# Tuning a minibinder against a WYL domain-containing protein

The target is a WYL domain-containing protein from Pseudonocardiaceae, possibly a single domain of it. Its binding site consists mostly of β-strands and their adjoining loops.

Target sequence: MTKHNPPEAEIVARSFTESGCQVTSVIYDPADAQQILYGVVTRDGVLVGSYYCADRVRQCDWRIVTADGHEPTLDGTPVRPRDEGSAVIVLTTILTAPEHEIDQRLRDATRPPR

The starting minibinder, 69 residues long: SFSSVDEVFEYLRRLVRNLPESEPIEVYPRSNGGNVIIFLRTPDGEPRKLVEVPISEFLAVLEERLIRQ

Predicted complex (target, then binder):
Amino acid sequence: MTKHNPPEAEIVARSFTESGCQVTSVIYDPADAQQILYGVVTRDGVLVGSYYCADRVRQCDWRIVTADGHEPTLDGTPVRPRDEGSAVIVLTTILTAPEHEIDQRLRDATRPPR
Amino acid sequence: SFSSVDEVFEYLRRLVRNLPESEPIEVYPRSNGGNVIIFLRTPDGEPRKLVEVPISEFLAVLEERLIRQ
Repeated sequence: MTKHNPPEAEIVARSFTESGCQVTSVIYDPADAQQILYGVVTRDGVLVGSYYCADRVRQCDWRIVTADGHEPTLDGTPVRPRDEGSAVIVLTTILTAPEHEIDQRLRDATRPPR
Repeated sequence: SFSSVDEVFEYLRRLVRNLPESEPIEVYPRSNGGNVIIFLRTPDGEPRKLVEVPISEFLAVLEERLIRQ
């Protein structure tokens, strides 16, 4: 009989840049099955906003919170990105896009795949 | 509430390891002035504030945990 002692999983981070912002994902990684818990978007050391995955196991049901604690909306409905990349695009778009382009860019970032 | 981000990360490690895989949780930071508040919501409860720290302290802890590329 083989004795099994599973290794302790850690909370780790990875980072990347998008649209001049630093993005840091906080990940729970049980045996290489990385689960993003939440991500942080900053610019010049200032929080732009955050996103999280409400269903950590399926890596779905993404939510967004701006730094001031609000959920961005489109046509009165909270924005629900389809994945991490879309969540990042939503946050960086709110920060950087001309005001008259924001709604269209949010629609593009949250459009269901074809 | 916790007194440091490292204590929050240790708590989260234990929590997510012990929760059934089907149980959703929500963990997210929000800003409060120059500070960051980390919130947790589980299916059976209201959102709870886990910690509030300066943003620079929060970002420093994230940087310590970066995986190598």

All structures and binding effects described here come from computation, and none has been measured at the bench. Each variant is built on the best design so far, the incumbent, and compared with it.

## R65V

R65V is expected to hurt badly. In the binder's second helix, R65 lies against target V12 and hydrogen-bonds to the backbone of target I11, while its own backbone pairs with target A13. The variant cannot be placed reliably on the target, so its contacts are unknown. Valine's lack of a polar side chain and its poor fit to helices may both matter.

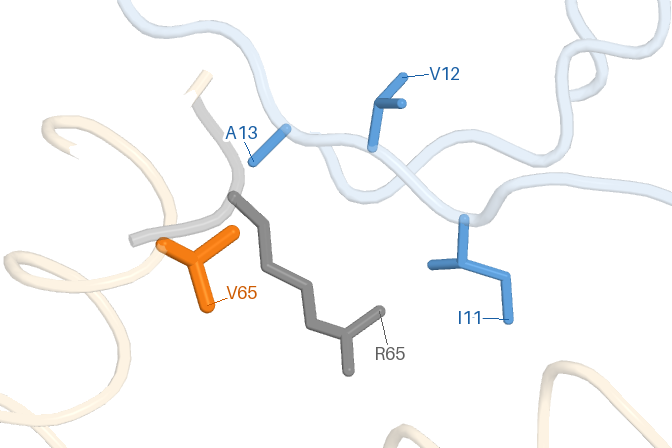
R65V, with the old side chain in gray, the new one in orange and target I11, V12 and A13 in blue. Here and below, any dashes link polar atoms that lie close in one sampled model; only those that persist from model to model count as bonds in the text.

## L66E

L66E is predicted to be harmless but no improvement, so it is not kept. Near the binder's C-terminus, leucine rests on target A13, R14 and S15. Glutamate leaves A13 and hydrogen-bonds to the side chain and backbone of S15, perhaps an even trade of nonpolar for polar contact.

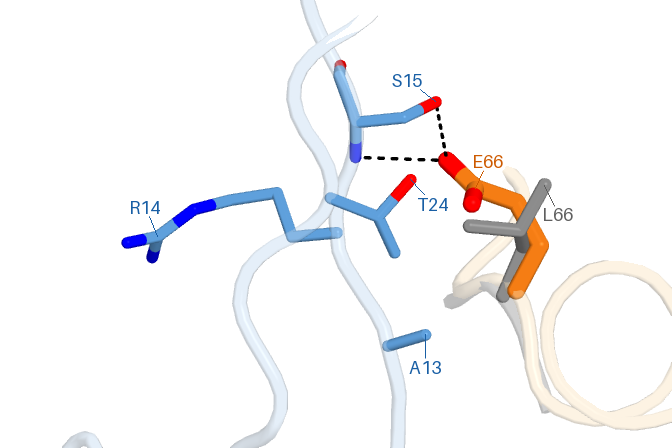
L66E beside target A13, R14, S15 and T24.

## L19I and R30K

Together, L19I and R30K bring no predicted change. Binder loop residue 19, which only grazed target R56, now bonds to it through the backbone. In the binder's first strand, lysine settles against target D68 and G69 while keeping arginine's positive charge. Neither conservative change is adopted.

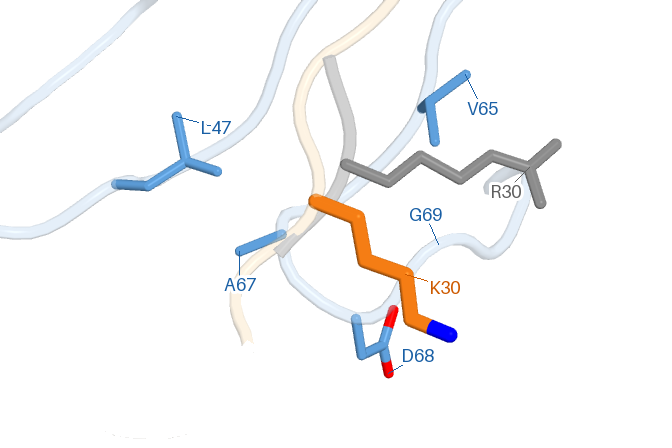
R30K near target A67, D68 and G69.

## Y28F

Y28F is expected neither to help nor to hurt. Without its hydroxyl, this first-strand ring leaves target Y52 and only brushes target S50 and V65, and binder I25 loses target R56. Those lost contacts seem dispensable here, though tyrosine stays.

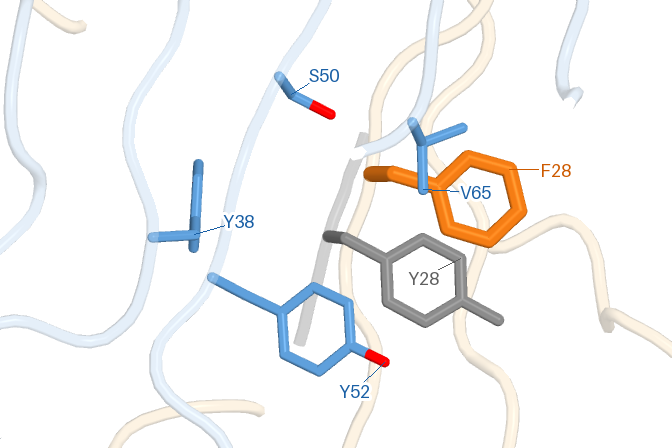
Y28F among target Y38, S50, Y52 and V65.

## L19T and L66E

Combining L19T with L66E gives a predicted gain, and this variant becomes the incumbent. The backbone of binder T19 hydrogen-bonds to target R56, and binder E66 again bonds to target S15.

L66E alone was neutral, which points to T19 or to the combination. Isoleucine made the same bond to R56, so that bond is not a sufficient explanation. A small polar residue may simply suit this loop.

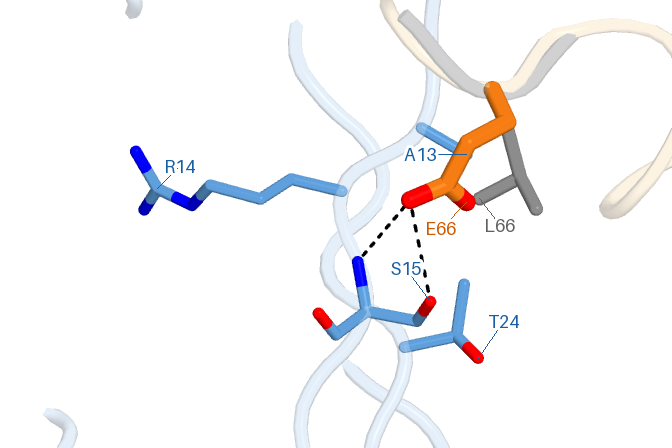
L66E in the paired variant, with target A13, R14 and S15.

## E26M and R30H

The pair E26M and R30H is predicted to be harmless, and the incumbent stands. Methionine keeps the binder loop against target Y52 and also reaches target A54, while histidine touches target G69 as arginine did. Binder R13 gains a salt bridge to target E8. Extra contacts, then, need not improve a design.

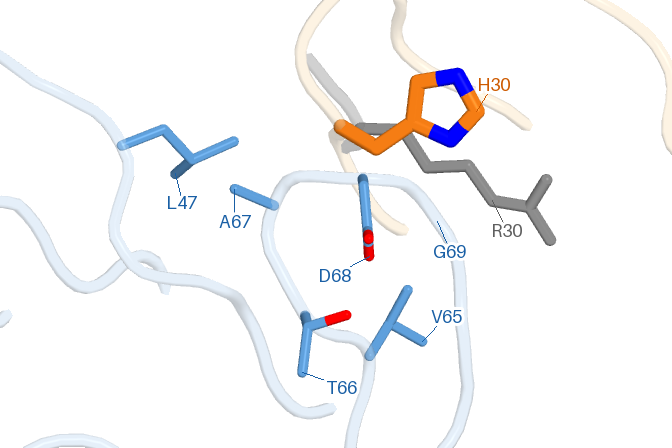
R30H beside target L47 and the stretch from V65 to G69.

## F58S

F58S produces a large predicted loss. Phenylalanine reaches from the binder's second helix to target V40, whereas serine makes no lasting contact. The binder shifts, and its P29 and S31 lose their backbone hydrogen bonds to target S50 and A67. Hydrophobic bulk in the helix may help hold the first strand in position.

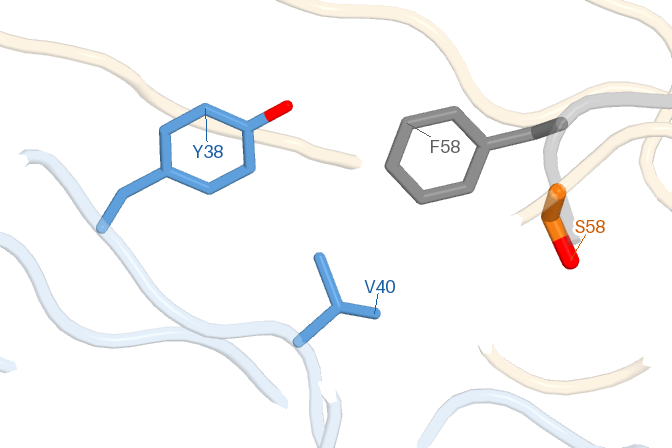
F58S facing target Y38 and V40.

## E26I and I55Y

E26I with I55Y is expected to hurt. Binder I26 meets target Y52 and A54, much as methionine did. In the second helix, tyrosine bonds to the backbone of target L47 but gives up isoleucine's contact with target V46. The ring may fit this aliphatic patch poorly, although the two changes cannot be separated.

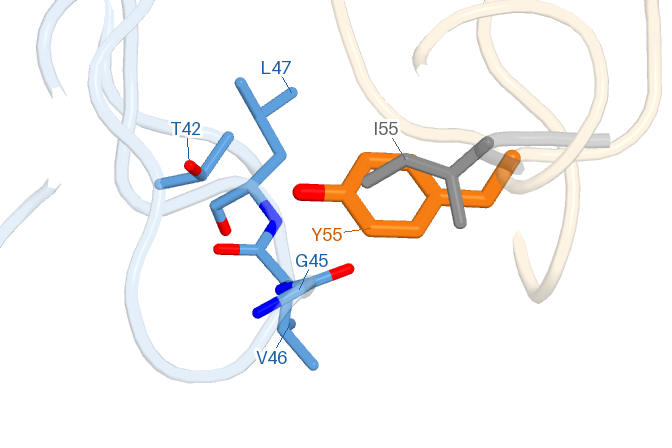
I55Y against target T42, G45, V46 and L47.

## L12F and L59M

L12F plus L59M is predicted to be very harmful. In the binder's first helix, L12 hardly reaches target I11, while phenylalanine presses on target I11 and Y38. In the second helix, methionine exchanges leucine's contact with target G45 for glancing ones with target Q22, T24, V40 and T42. Crowding at 12, looser packing at 59 or both could be responsible.

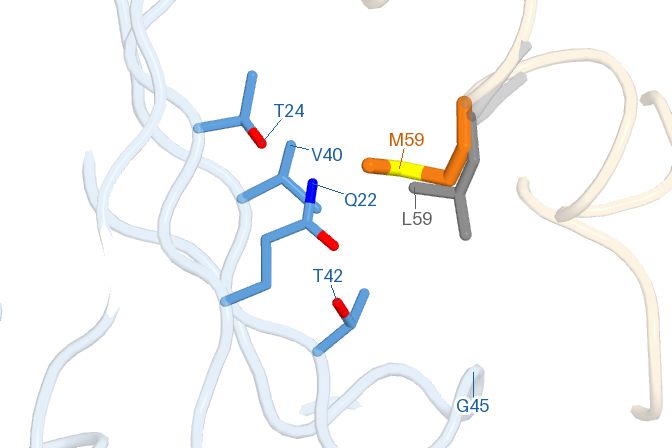
L59M with target Q22, T24, V40, T42 and G45.

## L59W

A large predicted loss follows from L59W. Tryptophan lies on target V40 and T42 instead of G45, and the nearby binder I55 loses target L47. The big ring probably disturbs how the helix sits on this surface.

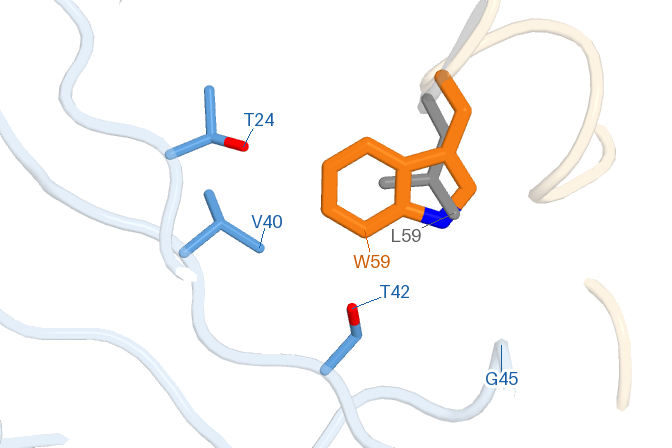
L59W near target T24, V40, T42 and G45.

## R30P

R30P is predicted to be harmful. The residue's contact moves from target G69 to L47, binder P29 loses its backbone bond to target S50, and binder S31 no longer nestles against target A67. A second consecutive proline, rigid and lacking an amide hydrogen, plausibly distorts the strand.

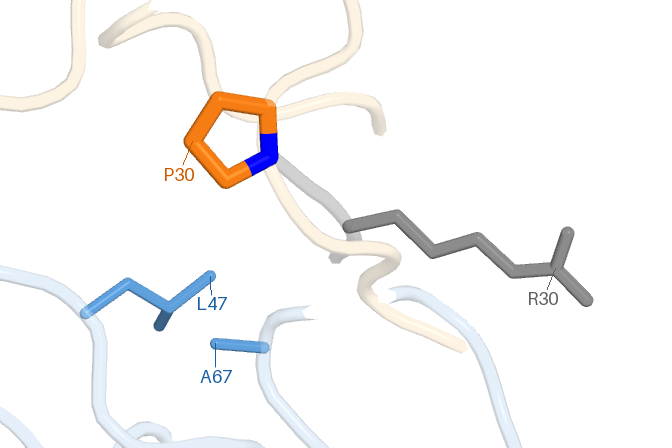
R30P near target L47 and A67, with the old binder overlaid on the new pose.

## E66L

The reversal E66L makes no predicted difference. Leucine recovers target A13 and surrenders the hydrogen bonds to target S15. This variant differs from the start only by L19T, suggesting that threonine supplied most of the earlier gain. The incumbent keeps E66.

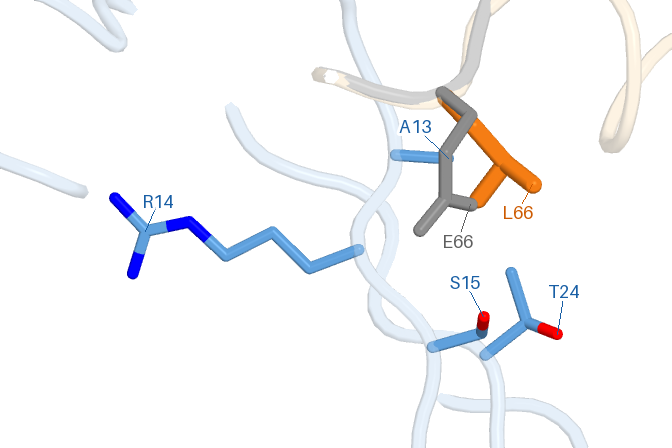
E66L beside target A13, R14 and S15.

## E66W

E66W is expected to hurt. Tryptophan touches target A13 and S15 but loses both the bonding to S15 and the contact with target R14. Since leucine manages without that bonding, the likelier causes are the ring's bulk or its departure from R14.

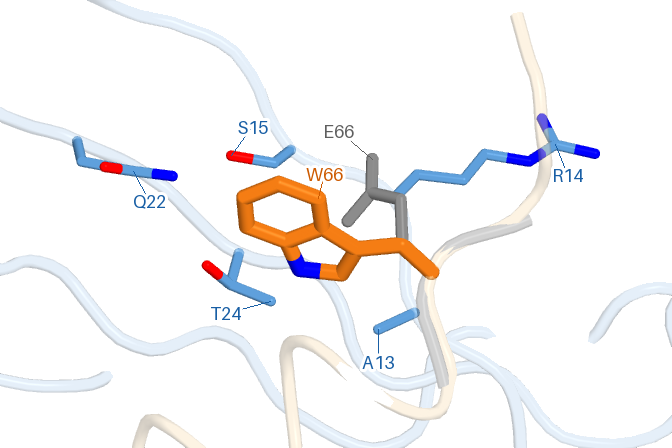
E66W with target A13, R14, S15, Q22 and T24.

## P24N and R30S

P24N and R30S together bring a large predicted loss. In the binder's loop, proline only skims target A54 and R56, whereas asparagine lies against target Y52. Binder S30 has no stable partner. The residues between them rearrange, with binder I25, Y28 and P29 losing target R56, Y52 and Y38 respectively, though I25 and Y28 find new contacts. Either change may have loosened the segment.

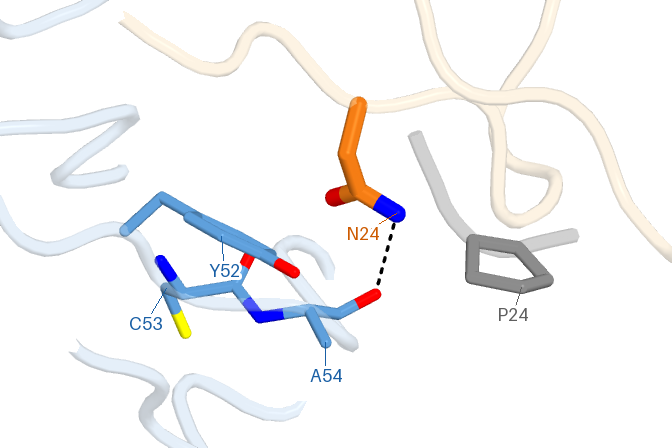
P24N near target Y52, C53 and A54, with the old binder overlaid on the new pose.

## R30V

R30V is expected to help, and it enters the incumbent. Valine keeps target G69 and adds D68, while binder Y28 gains target V65 and binder P29 gains target L47. Lysine also reached D68 in a variant that gained nothing, so backbone shape may matter more. Valine is β-branched and favors an extended strand more than the other residues tried here.

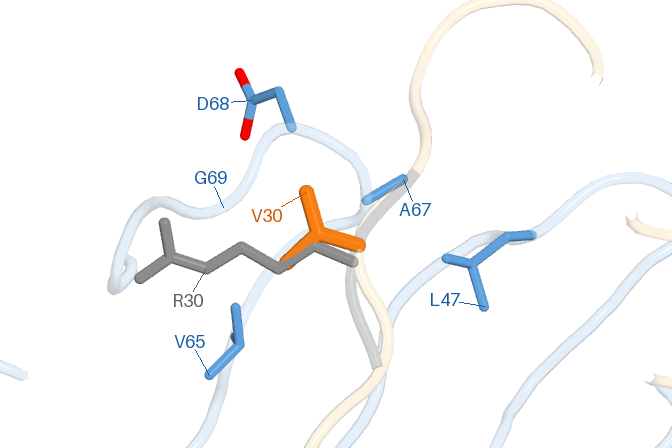
R30V among target L47, V65, A67, D68 and G69.

## R65N and E66H

R65N with E66H is predicted to be very harmful. Asparagine preserves the backbone pairing with target A13 but loses arginine's bond to target I11 and its contact with V12. Histidine lies on target A13 and R14 and bonds to the backbone of S15, though no longer to its side chain. The result for R65V casts suspicion on position 65, without clearing histidine.

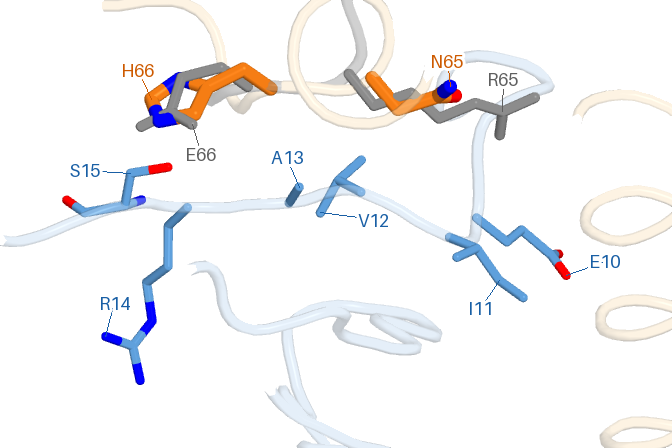
R65N and E66H along target E10 to S15.

## L12G

L12G is expected to hurt greatly. Leucine makes only marginal contact with target I11 and Y38, and glycine makes no steady contact at all. Farther away, binder P29 loses target L47 and binder V30 loses target D68. Leucine probably supports the binder's own fold, where glycine would leave a cavity and weaken the helix.

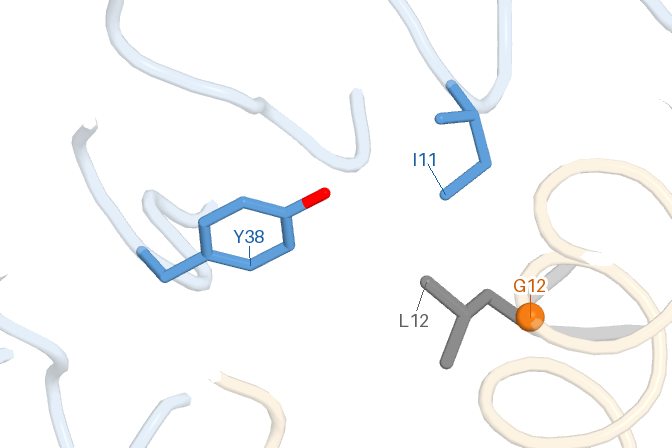
L12G near target I11 and Y38.

## P29V

P29V is predicted to be helpful and is carried forward. Valine covers the same target residues as proline, Y38, V40, L47 and S50, and makes a backbone hydrogen bond to S50 that the incumbent lacked. Binder E26 gains a salt bridge to target R63 and binder V36 reaches target L47, while some contacts with target Y52, A67 and D68 lapse.

Earlier designs bonded to S50 even with proline, so the benefit may come from a more regular strand that keeps its hydrophobic face.

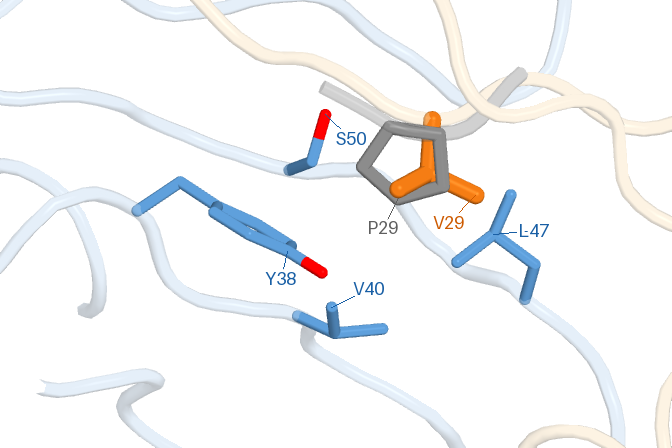
P29V against target Y38, V40, L47 and S50.

## F58I

F58I is predicted to be harmless, and the incumbent retains phenylalanine. Isoleucine loses the steady contact with target V40, and binder I55 moves from target V46 and L47 to T42. Serine also lost V40 yet fared far worse in an earlier background, which suggests that a sizeable hydrophobic side chain matters more than that contact.

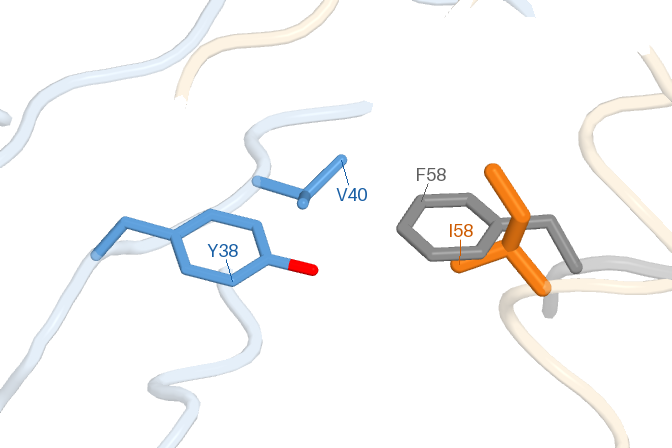
F58I facing target Y38 and V40.

## The resulting design

The best design carries L19T, P29V, R30V and L66E. It shows a large predicted gain over the start, and its interface is modelled with confidence.

Final sequence: SFSSVDEVFEYLRRLVRNTPESEPIEVYVVSNGGNVIIFLRTPDGEPRKLVEVPISEFLAVLEEREIRQ

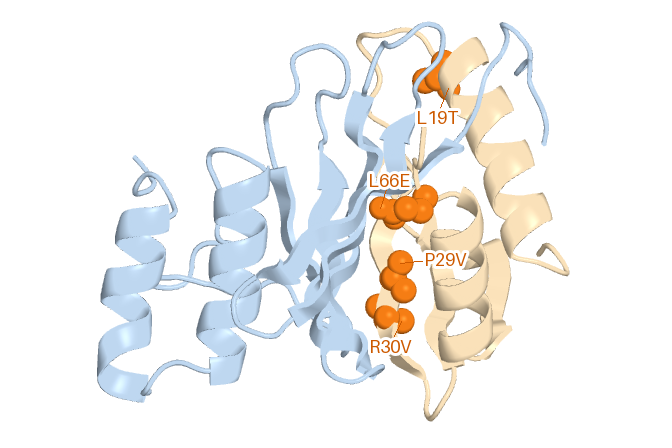
The final complex, with the target in pale blue, the binder in pale orange and side chains that differ from the start as orange spheres.

## What this target wants from a binder

The predictions favor a binder strand whose backbone bonds to target S50 and A67. Valine suits binder position 29, over target Y38, V40 and L47, and position 30, beside target G69. In the preceding loop, which bonds to target R56, they favor threonine at 19.

On the binder's second helix, the preferred residues are isoleucine at 55 against target V46 and L47, a bulky hydrophobe at 58, leucine at 59, and arginine at 65 along target I11 to A13. Binder position 66 accepts leucine or glutamate, and 28 accepts tyrosine or phenylalanine. Binder L12 is worth keeping despite its faint contact with the target.

The predictions disfavor glycine at binder position 12, proline at 30, serine at 58, valine at 65 and tryptophan at 59 or 66. They also disfavor E26I with I55Y, L12F with L59M, P24N with R30S, and R65N with E66H, although the blame within each pair remains unresolved.